Engineer: How does an antibody grip a surface that mixes charged side chains, exposed backbone and small hydrophobic patches? That is the problem at this site on a dodecin domain-containing protein from the Patescibacteria group.

The target is: MTIIKIRELIGVSEKSFEDALKNIVEHETGKGKNVTGAKVISQSVSVEDGKVREYKVNAKLAYLWKEE

The starting Fv is: VH: QVQLVQSGAEVKKPGASVKVSCKASGYTFTEYPINWMRQAPGQGLEWMGWIIIVFLLTTYADKFQGRVTFTLDTSISTAYMELSRLRSDDTAVYYCARTKKLGDTLVFTLYIWGQGTLVTVSS VL: DVVMTQSPLSLPVTLGQPASISCRSSQSLLDDDGNTYLHWYLQKPGQSPQLLIYLASNRASGVPDRFSGSGSGTDFTLKISRVEAEDVGVYYCMQQYQSPRTFGQGTKLEIK

Here is the predicted structure of the unmutated complex.
Amino acid sequence: MTIIKIRELIGVSEKSFEDALKNIVEHETGKGKNVTGAKVISQSVSVEDGKVREYKVNAKLAYLWKEE
Amino acid sequence: QVQLVQSGAEVKKPGASVKVSCKASGYTFTEYPINWMRQAPGQGLEWMGWIIIVFLLTTYADKFQGRVTFTLDTSISTAYMELSRLRSDDTAVYYCARTKKLGDTLVFTLYIWGQGTLVTVSS
Amino acid sequence: DVVMTQSPLSLPVTLGQPASISCRSSQSLLDDDGNTYLHWYLQKPGQSPQLLIYLASNRASGVPDRFSGSGSGTDFTLKISRVEAEDVGVYYCMQQYQSPRTFGQGTKLEIK
């Protein structure tokens, strides 16, 4: 039986939105969770002293949950 | 039946490169990462890195960074590991492995291993 | 890198007797998802490694119940309640807590 499980996560980066998304994908796959896709829900930034400090990506990650 | 079949043994001279293939069958190739390990004669296992196929995302262990490259041919469900600038201490059996889900968790780990490919580096 | 240290490195045992293998990690393998990212593998002579115990204490499919794993944090133990001839080989612990994945040095189990 194959199920696709969904988890909503927020990635954070001081570099870019792309890096913020990459951070959560790499974190989850590094632990051995089988991420098969991601859907960006929203993007936001934090601002400090007139400068962008953090890039944030809210995403739904899709996980393969498959018995063999 | 899920299976990983690796290319045959190779003998190389120092300074050359070697490319080991790992052909997958019995499952959807792009759904699972491929890990690469090696084992020098009489020694323990060493993780070289992986490729997450769906994202084409590679991670190399620092020891191999700059000398190893993981590539794919998805049309024939095959992963490749190429190691360049070979030296005698690269003599080892090289393994590819696919993961499997661990019980009722989201976690997968190394479960299905190829048969191994002996690479001998000698003058 | 997370350093995995096994002891003993060589383990001669008498058939039917218990065996115990220790594995220590240089940092905690317990994650905030509640899992302890420590696995045990057995490499029988002439074979590829096979998964034995996952997430510290769970037996992989088909593994006899004489094998058990325990521990959390940094100290882990694999126990065999009664050693059989088919248990001969090299046992490795492996951490999957962070990249790079790292193995212990291996424990060679032999029948006396």
């Amino acid at each position: 039986m194959t199920i696709i499980k969904i988890r909503e996560l927020i990635g954070v980066s001081e570099k870019s939105f792309e890096d913020a998304l990459k951070n959560i994908v790499e974190h989850e796959t590094g632990k051995g969770k089988n991420v098969t896709g991601a859907k960006v829900i929203s993007q936001s930034v934090s601002v400090e002293d007139g400068k962008v400090r953090e890039y944030k990506v809210n995403a739904k990650l899709a996980y393969l949950w498959k018995e063999e | 039946q899920v299976q990983l079949v690796q290319s045959g043994a190779e003998v190389k001279k120092p300074g050359a490169s070697v490319k080991v293939s790992c052909k997958a069958s019995g499952y959807t190739f792009t759904e699972y990462p491929i890990n690469w390990m090696r084992q020098a004669p009489g020694q323990g296992l060493e993780w070289m890195g992986w490729i997450i196929i769906v994202f084409l995302l590679t991670t190399y262990a620092d020891k191999f960074q700059g000398r190893v490259t993981f590539t794919l041919d998805t049309s024939i469900s095959t992963a490749y590991m190429e190691l360049s600038r070979l030296r005698s201490d690269d003599t080892a059996v090289y393994y590819c492995a696919r993961t499997k889900k661990l019980g009722d968790t989201l976690v997968f780990t190394l479960y299905i291993w190829g048969q191994g490919t002996l690479v001998t580096v000698s003058s | 890198d997370v350093v995995m240290t096994q002891s003993p490195l060589s383990l001669p045992v008498t058939l039917g007797q218990p065996a115990s293998i220790s594995c220590r990690s240089s940092q905690s393998l317990l994650d905030d998802d509640g899992n302890t990212y420590l696995h045990w593998y057995l490499q029988k002579p002439g074979q590829s490694p096979q998964l034995l115990i996952y997430l510290a204490s769970n037996r992989a499919s088909g593994v006899p119940d004489r094998f058990s794993g325990s521990g959390s944090g940094t100290d882990f133990t694999l126990k065999i309640s009664r050693v059989e001839a088919e248990d001969v080989g090299v046992y490795y612990c492996m951490q999957q807590y962070q990249s790079p994945r790292t193995f212990g040095q291996g424990t060679k189990l032999e029948i006396k």

Analyst: Every structure and binding outcome here comes from computation rather than experiment. Numbering is sequential along each chain; binder residues carry VH or VL, and unprefixed residues are the target's. Initially, CDR-H2 lies against the target's helix, VL surrounds K31 at its end, and CDR-H3 reaches from the following loop to the C-terminal tail.

Engineer: Where does the variant with VH E to Q at position 31 and L to Y at position 106 land relative to the start?

Analyst: On par in predicted binding, so the start remains the current lead. In CDR-H1, glutamine keeps the backbone hydrogen bond to N34 but loses the K66 salt bridge and L64 contact. In CDR-H3, tyrosine stays against K33 while trading K5 and Y63 for W65. The changes may offset each other or matter little.

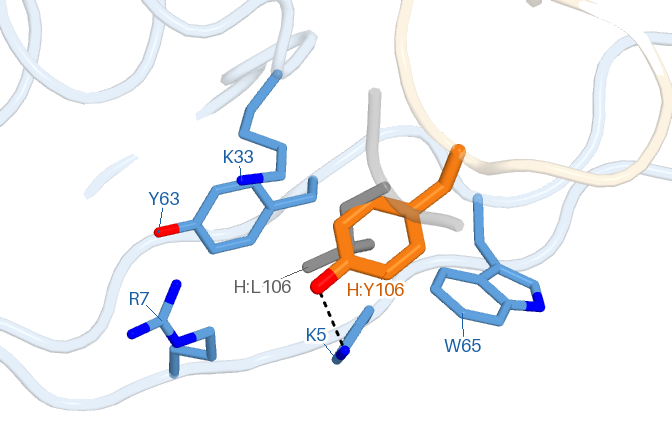
VH L to Y at position 106, old side chain gray and new orange, with target K5, R7, K33, Y63 and W65 in blue. Throughout, dashed lines are the polar contacts of just the one model drawn; the text counts only contacts that most of the models share.

Engineer: What's the likely effect of VL Q to W at position 96 and R to Y at position 101?

Analyst: A large predicted loss in binding. In CDR-L3, the glutamine hydrogen-bonds to the K31 backbone, while the arginine grazes T29, G30 and G32. Tryptophan may be too bulky here, but the variant has no reliable bound structure to show that.

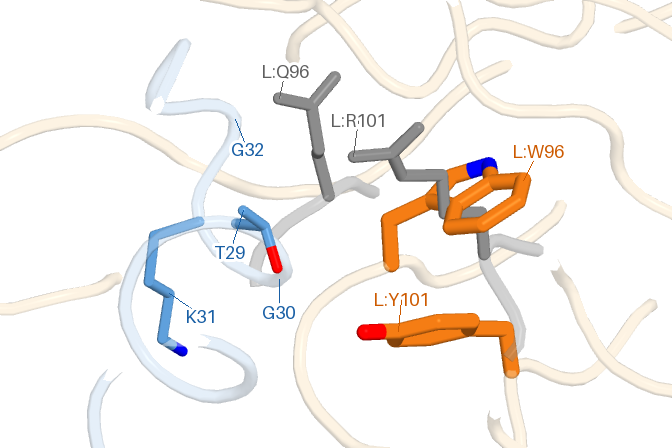
VL Q to W at position 96 and R to Y at position 101, with target T29 through G32.

Engineer: Is VH R to S at position 98, with VL D to I at position 31, predicted to strengthen or weaken binding?

Analyst: Predicted to weaken it greatly. The arginine in CDR-H3 pairs with E68, and the aspartate in CDR-L1 with K31. Removing both salt bridges plausibly explains the drop, though the variant cannot be placed with confidence.

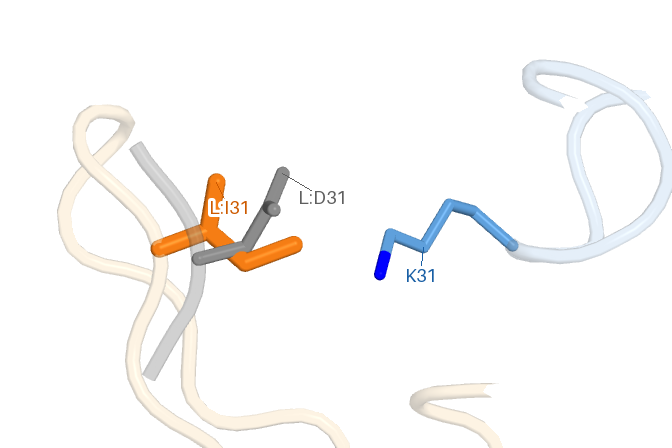
VL D to I at position 31, laid onto the earlier design's pose beside target K31.

Engineer: How is the thermodynamic favourability of binding affected by VH G to H at position 103 and V to S at position 107?

Analyst: It is predicted to fall steeply. In CDR-H3, the glycine has no steady partner and the valine only brushes K31 and G32, so contacts explain little. Replacing glycine might distort the loop, but the variant's binding geometry is uncertain.

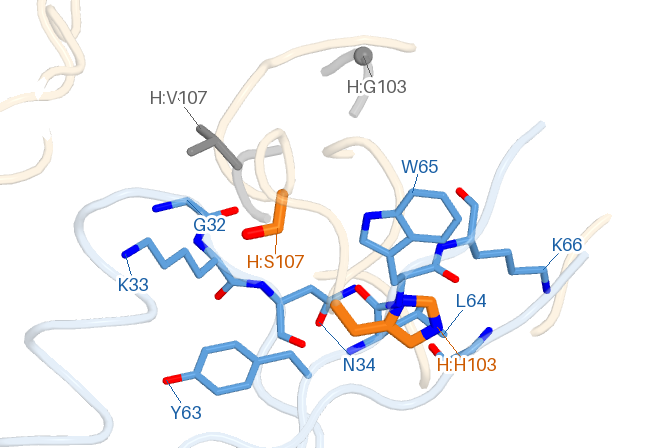
VH G to H at position 103 and V to S at position 107, laid onto the earlier pose near target G32 through N34 and Y63 through K66.

Engineer: Where does VL S to A at position 99 land relative to the current lead?

Analyst: Above it in predicted binding, so alanine is carried forward. Neither residue at this CDR-L3 position steadily touches the target, and VH K101 loses its contact with K66. The contacts leave this gain unexplained.

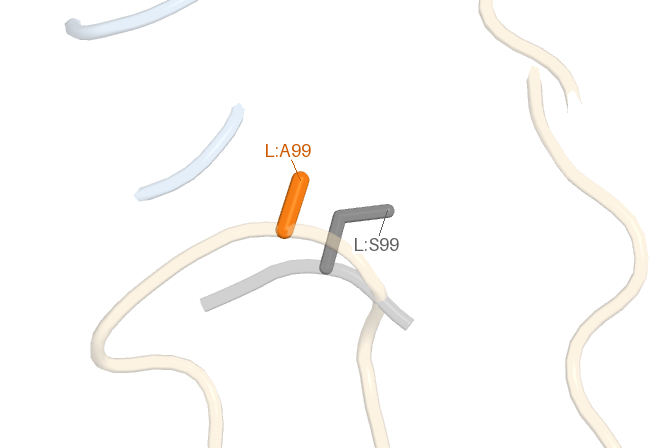
VL S to A at position 99, with no target residue close enough to draw.

Engineer: What's the likely effect of VH T to H at position 58 and F to Q at position 108?

Analyst: No real change is predicted, and neither is kept. Histidine in CDR-H2 skims E26, as threonine does. Glutamine in CDR-H3 preserves the N34 contact and the hydrogen bond with G32. That bond joins two backbones, which may explain why it survives the substitution.

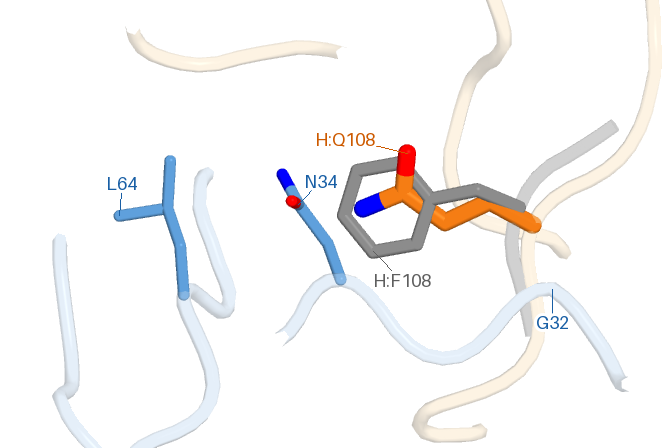
VH F to Q at position 108, with target G32, N34 and L64.

Engineer: Should VH F to D at position 108, with VL R to Y at position 101, strengthen or weaken binding?

Analyst: The pair is predicted to strengthen it greatly, and joins the current lead. Aspartate keeps the G32 backbone bond but leaves N34. The arginine by now hydrogen-bonds to the T29 and G30 backbones; tyrosine keeps the G30 bond and rests against that glycine, while VL Q96 loses its K31 bond.

A ring can approach glycine closely, and a more negative binder may suit this lysine-rich region, but neither substitution earns the credit alone. Since the same tyrosine appears in the second trial, tryptophan looks the likelier problem there.

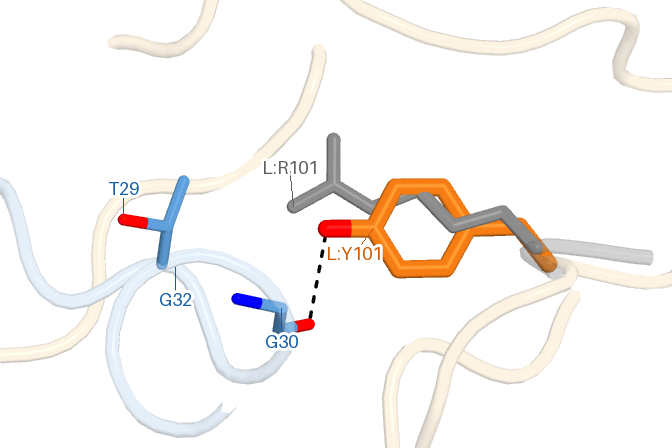
VL R to Y at position 101, with target T29, G30 and G32.

Engineer: How does favourability respond to VH T to H at position 59 and D to T at position 108?

Analyst: It goes down sharply in the prediction. Histidine in CDR-H2 loses the original threonine's hydrogen bond to E26. VH T108 adds a hydrogen bond to the G32 backbone but lacks aspartate's charge. Either loss could outweigh the added bond.

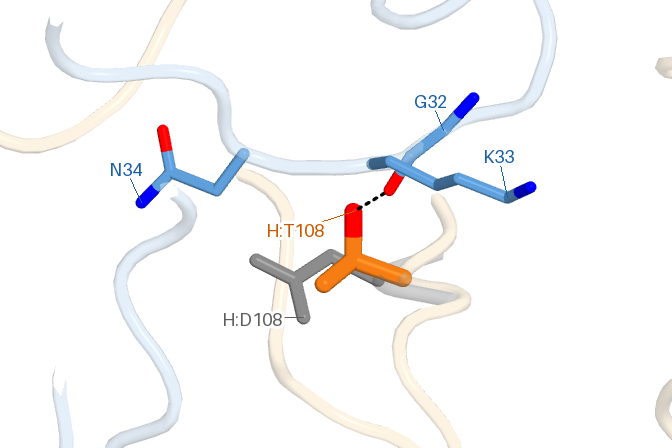
VH D to T at position 108, with target G32, K33 and N34.

Engineer: Where does VH Y to G at position 32 land?

Analyst: Far below the current lead in predicted binding. This CDR-H1 ring lies against L64, whereas glycine offers only a backbone bond to N34. The bonds from VH E31 to N34 and VH T105 to W65 vanish, as does the VH L106 contact with Y63. That suggests the ring also steadies the surrounding interface.

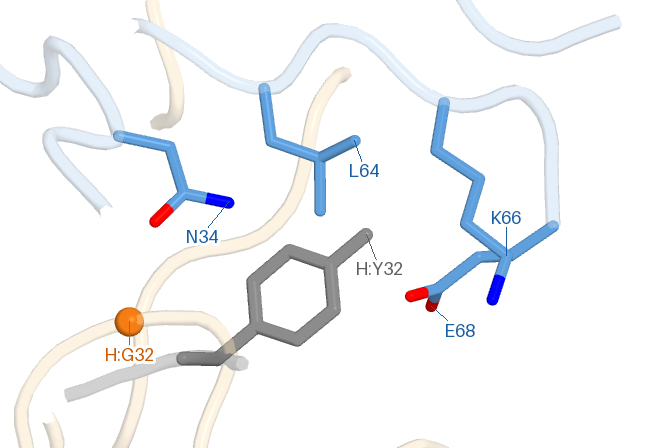
VH Y to G at position 32, with target N34, L64, K66 and E68.

Engineer: What's the likely effect of VH T to S at position 105 with VL Y to L at position 37?

Analyst: A predicted gain, and both are carried forward. Serine in CDR-H3 retains the backbone bond to W65, and leucine in CDR-L1 still leans on K31. VL D33 gains a salt bridge with R7, VL Y101 bonds to the T29 backbone, and VH K101 regains K66, while VL D31 lets go of K31. The smaller side chains may allow their neighbours to settle better.

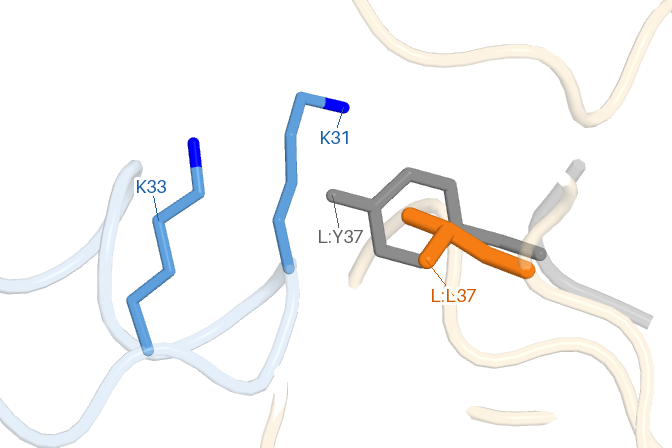
VL Y to L at position 37, with target K31 and K33.

Engineer: Is VH F to V at position 55 expected to strengthen or weaken binding?

Analyst: Expected to weaken it. The CDR-H2 phenylalanine covers V25, V35, T36 and G37, between helix and strand, while valine scarcely reaches T36. VH L57 picks up V25, but the patch apparently needs a larger hydrophobic group.

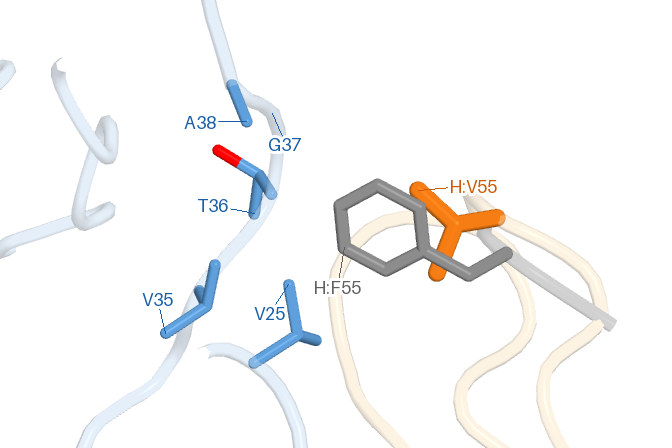
VH F to V at position 55, with target V25 and V35 through A38.

Engineer: How is favourability affected by VH D to Y at position 104 and D to F at position 108?

Analyst: It goes down, as modelled. Tyrosine keeps the backbone bond to W65, adds packing there and removes a negative charge near E67. Phenylalanine keeps the G32 bond and adds contact with N34 and L64. Those contacts look helpful and do not explain the loss; CDR-H3 may depend on an aspartate for charge or shape.

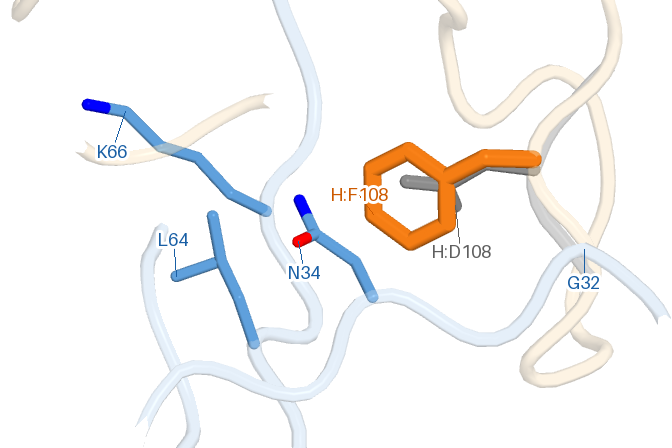
VH D to F at position 108, with target G32, N34, L64 and K66.

Engineer: Where does VH I to V at position 52, with VL Y to F at position 101, land?

Analyst: Far below the current lead in computed binding. Valine in CDR-H2 still meets T29. Phenylalanine shifts from G30 to G32 and loses the hydrogen bonds to the T29 and G30 backbones, while VH D104 and VH S105 lose theirs to W65. The missing hydroxyl is a plausible cause, though this trial does not isolate it.

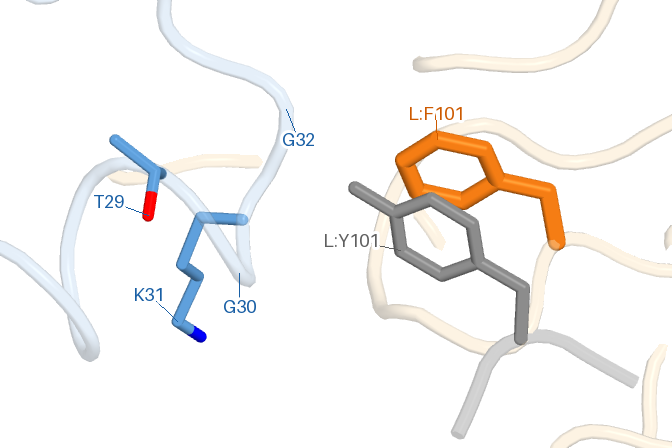
VL Y to F at position 101, with target T29 through G32.

Engineer: What's the likely effect of VH S to D at position 105 and D to N at position 108?

Analyst: A large predicted loss. The original residues bond through their backbones to W65 and G32, respectively. Moving a negative charge along CDR-H3 might disturb that arrangement, but no dependable model of the complex emerges.

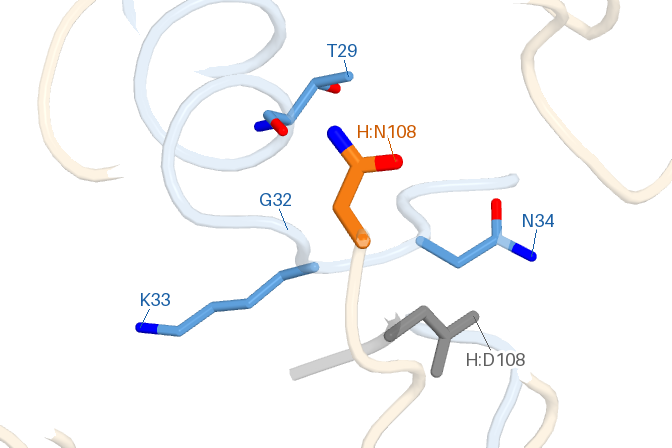
VH D to N at position 108, laid onto the earlier pose near target T29, G32, K33 and N34.

Engineer: Does VH V to A at position 107 strengthen or weaken binding?

Analyst: Neither; predicted binding stays about the same, so valine remains. Both residues sit at the fringe of K31 and G32, and alanine also grazes K33. Valine's extra bulk seems to contribute little.

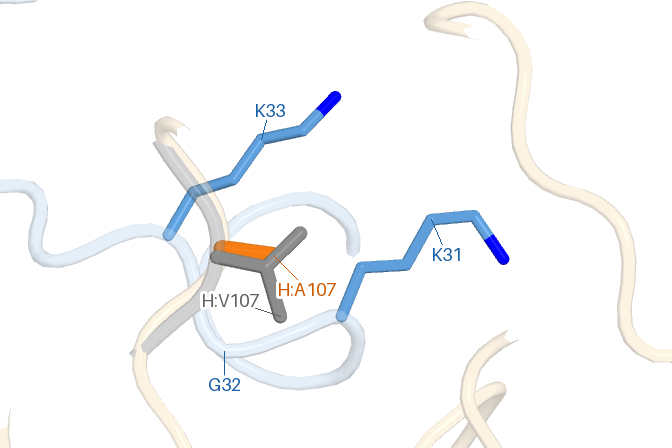
VH V to A at position 107, with target K31, G32 and K33.

Engineer: Which design ranks best overall?

Analyst: The one carrying VH S105, VH D108, VL L37, VL A99 and VL Y101. Its interface is confidently modelled, and its predicted binding is far better than the start's.

Its sequence is: VH: QVQLVQSGAEVKKPGASVKVSCKASGYTFTEYPINWMRQAPGQGLEWMGWIIIVFLLTTYADKFQGRVTFTLDTSISTAYMELSRLRSDDTAVYYCARTKKLGDSLVDTLYIWGQGTLVTVSS VL: DVVMTQSPLSLPVTLGQPASISCRSSQSLLDDDGNTLLHWYLQKPGQSPQLLIYLASNRASGVPDRFSGSGSGTDFTLKISRVEAEDVGVYYCMQQYQAPYTFGQGTKLEIK

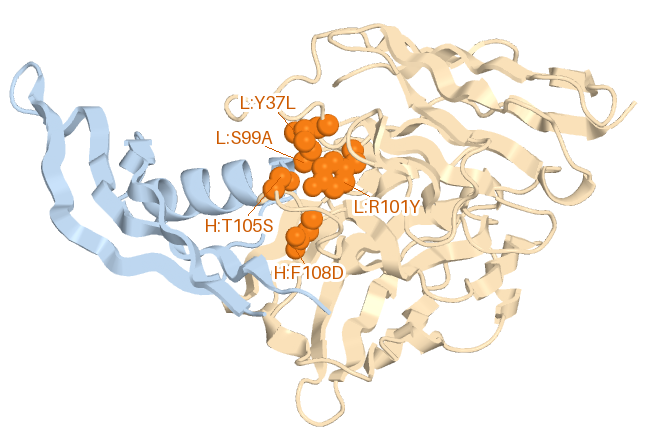
The final complex, target pale blue and binder pale orange, with side chains that differ from the start as orange spheres.

Engineer: What does this target want from a binder?

Analyst: The predictions favour large rings on its hydrophobic patches: VH Y32 against L64, and VH F55 over V25 and V35, each supported by a single substitution. Paired substitutions point to a hydroxyl-bearing ring at VL 101 for the T29 and G30 backbones, aspartate at VH 108 beside G32, serine at VH 105 beside W65, and leucine at VL 37 against K31. Alanine is favoured at VL 99 without evident contact. Complementary charges complete the modelled interface: VL D33 with R7 and K33, VH E31 with K66, VH K101 with E67, and VH R98 with E68.

The predictions argue against shrinking the rings at VH 32 and VH 55. Less certainly, they disfavour tryptophan at VL 96, losing the VL Y101 hydroxyl, removing salt bridges from both chains together, or altering CDR-H3's glycine and charges, even where packing increases.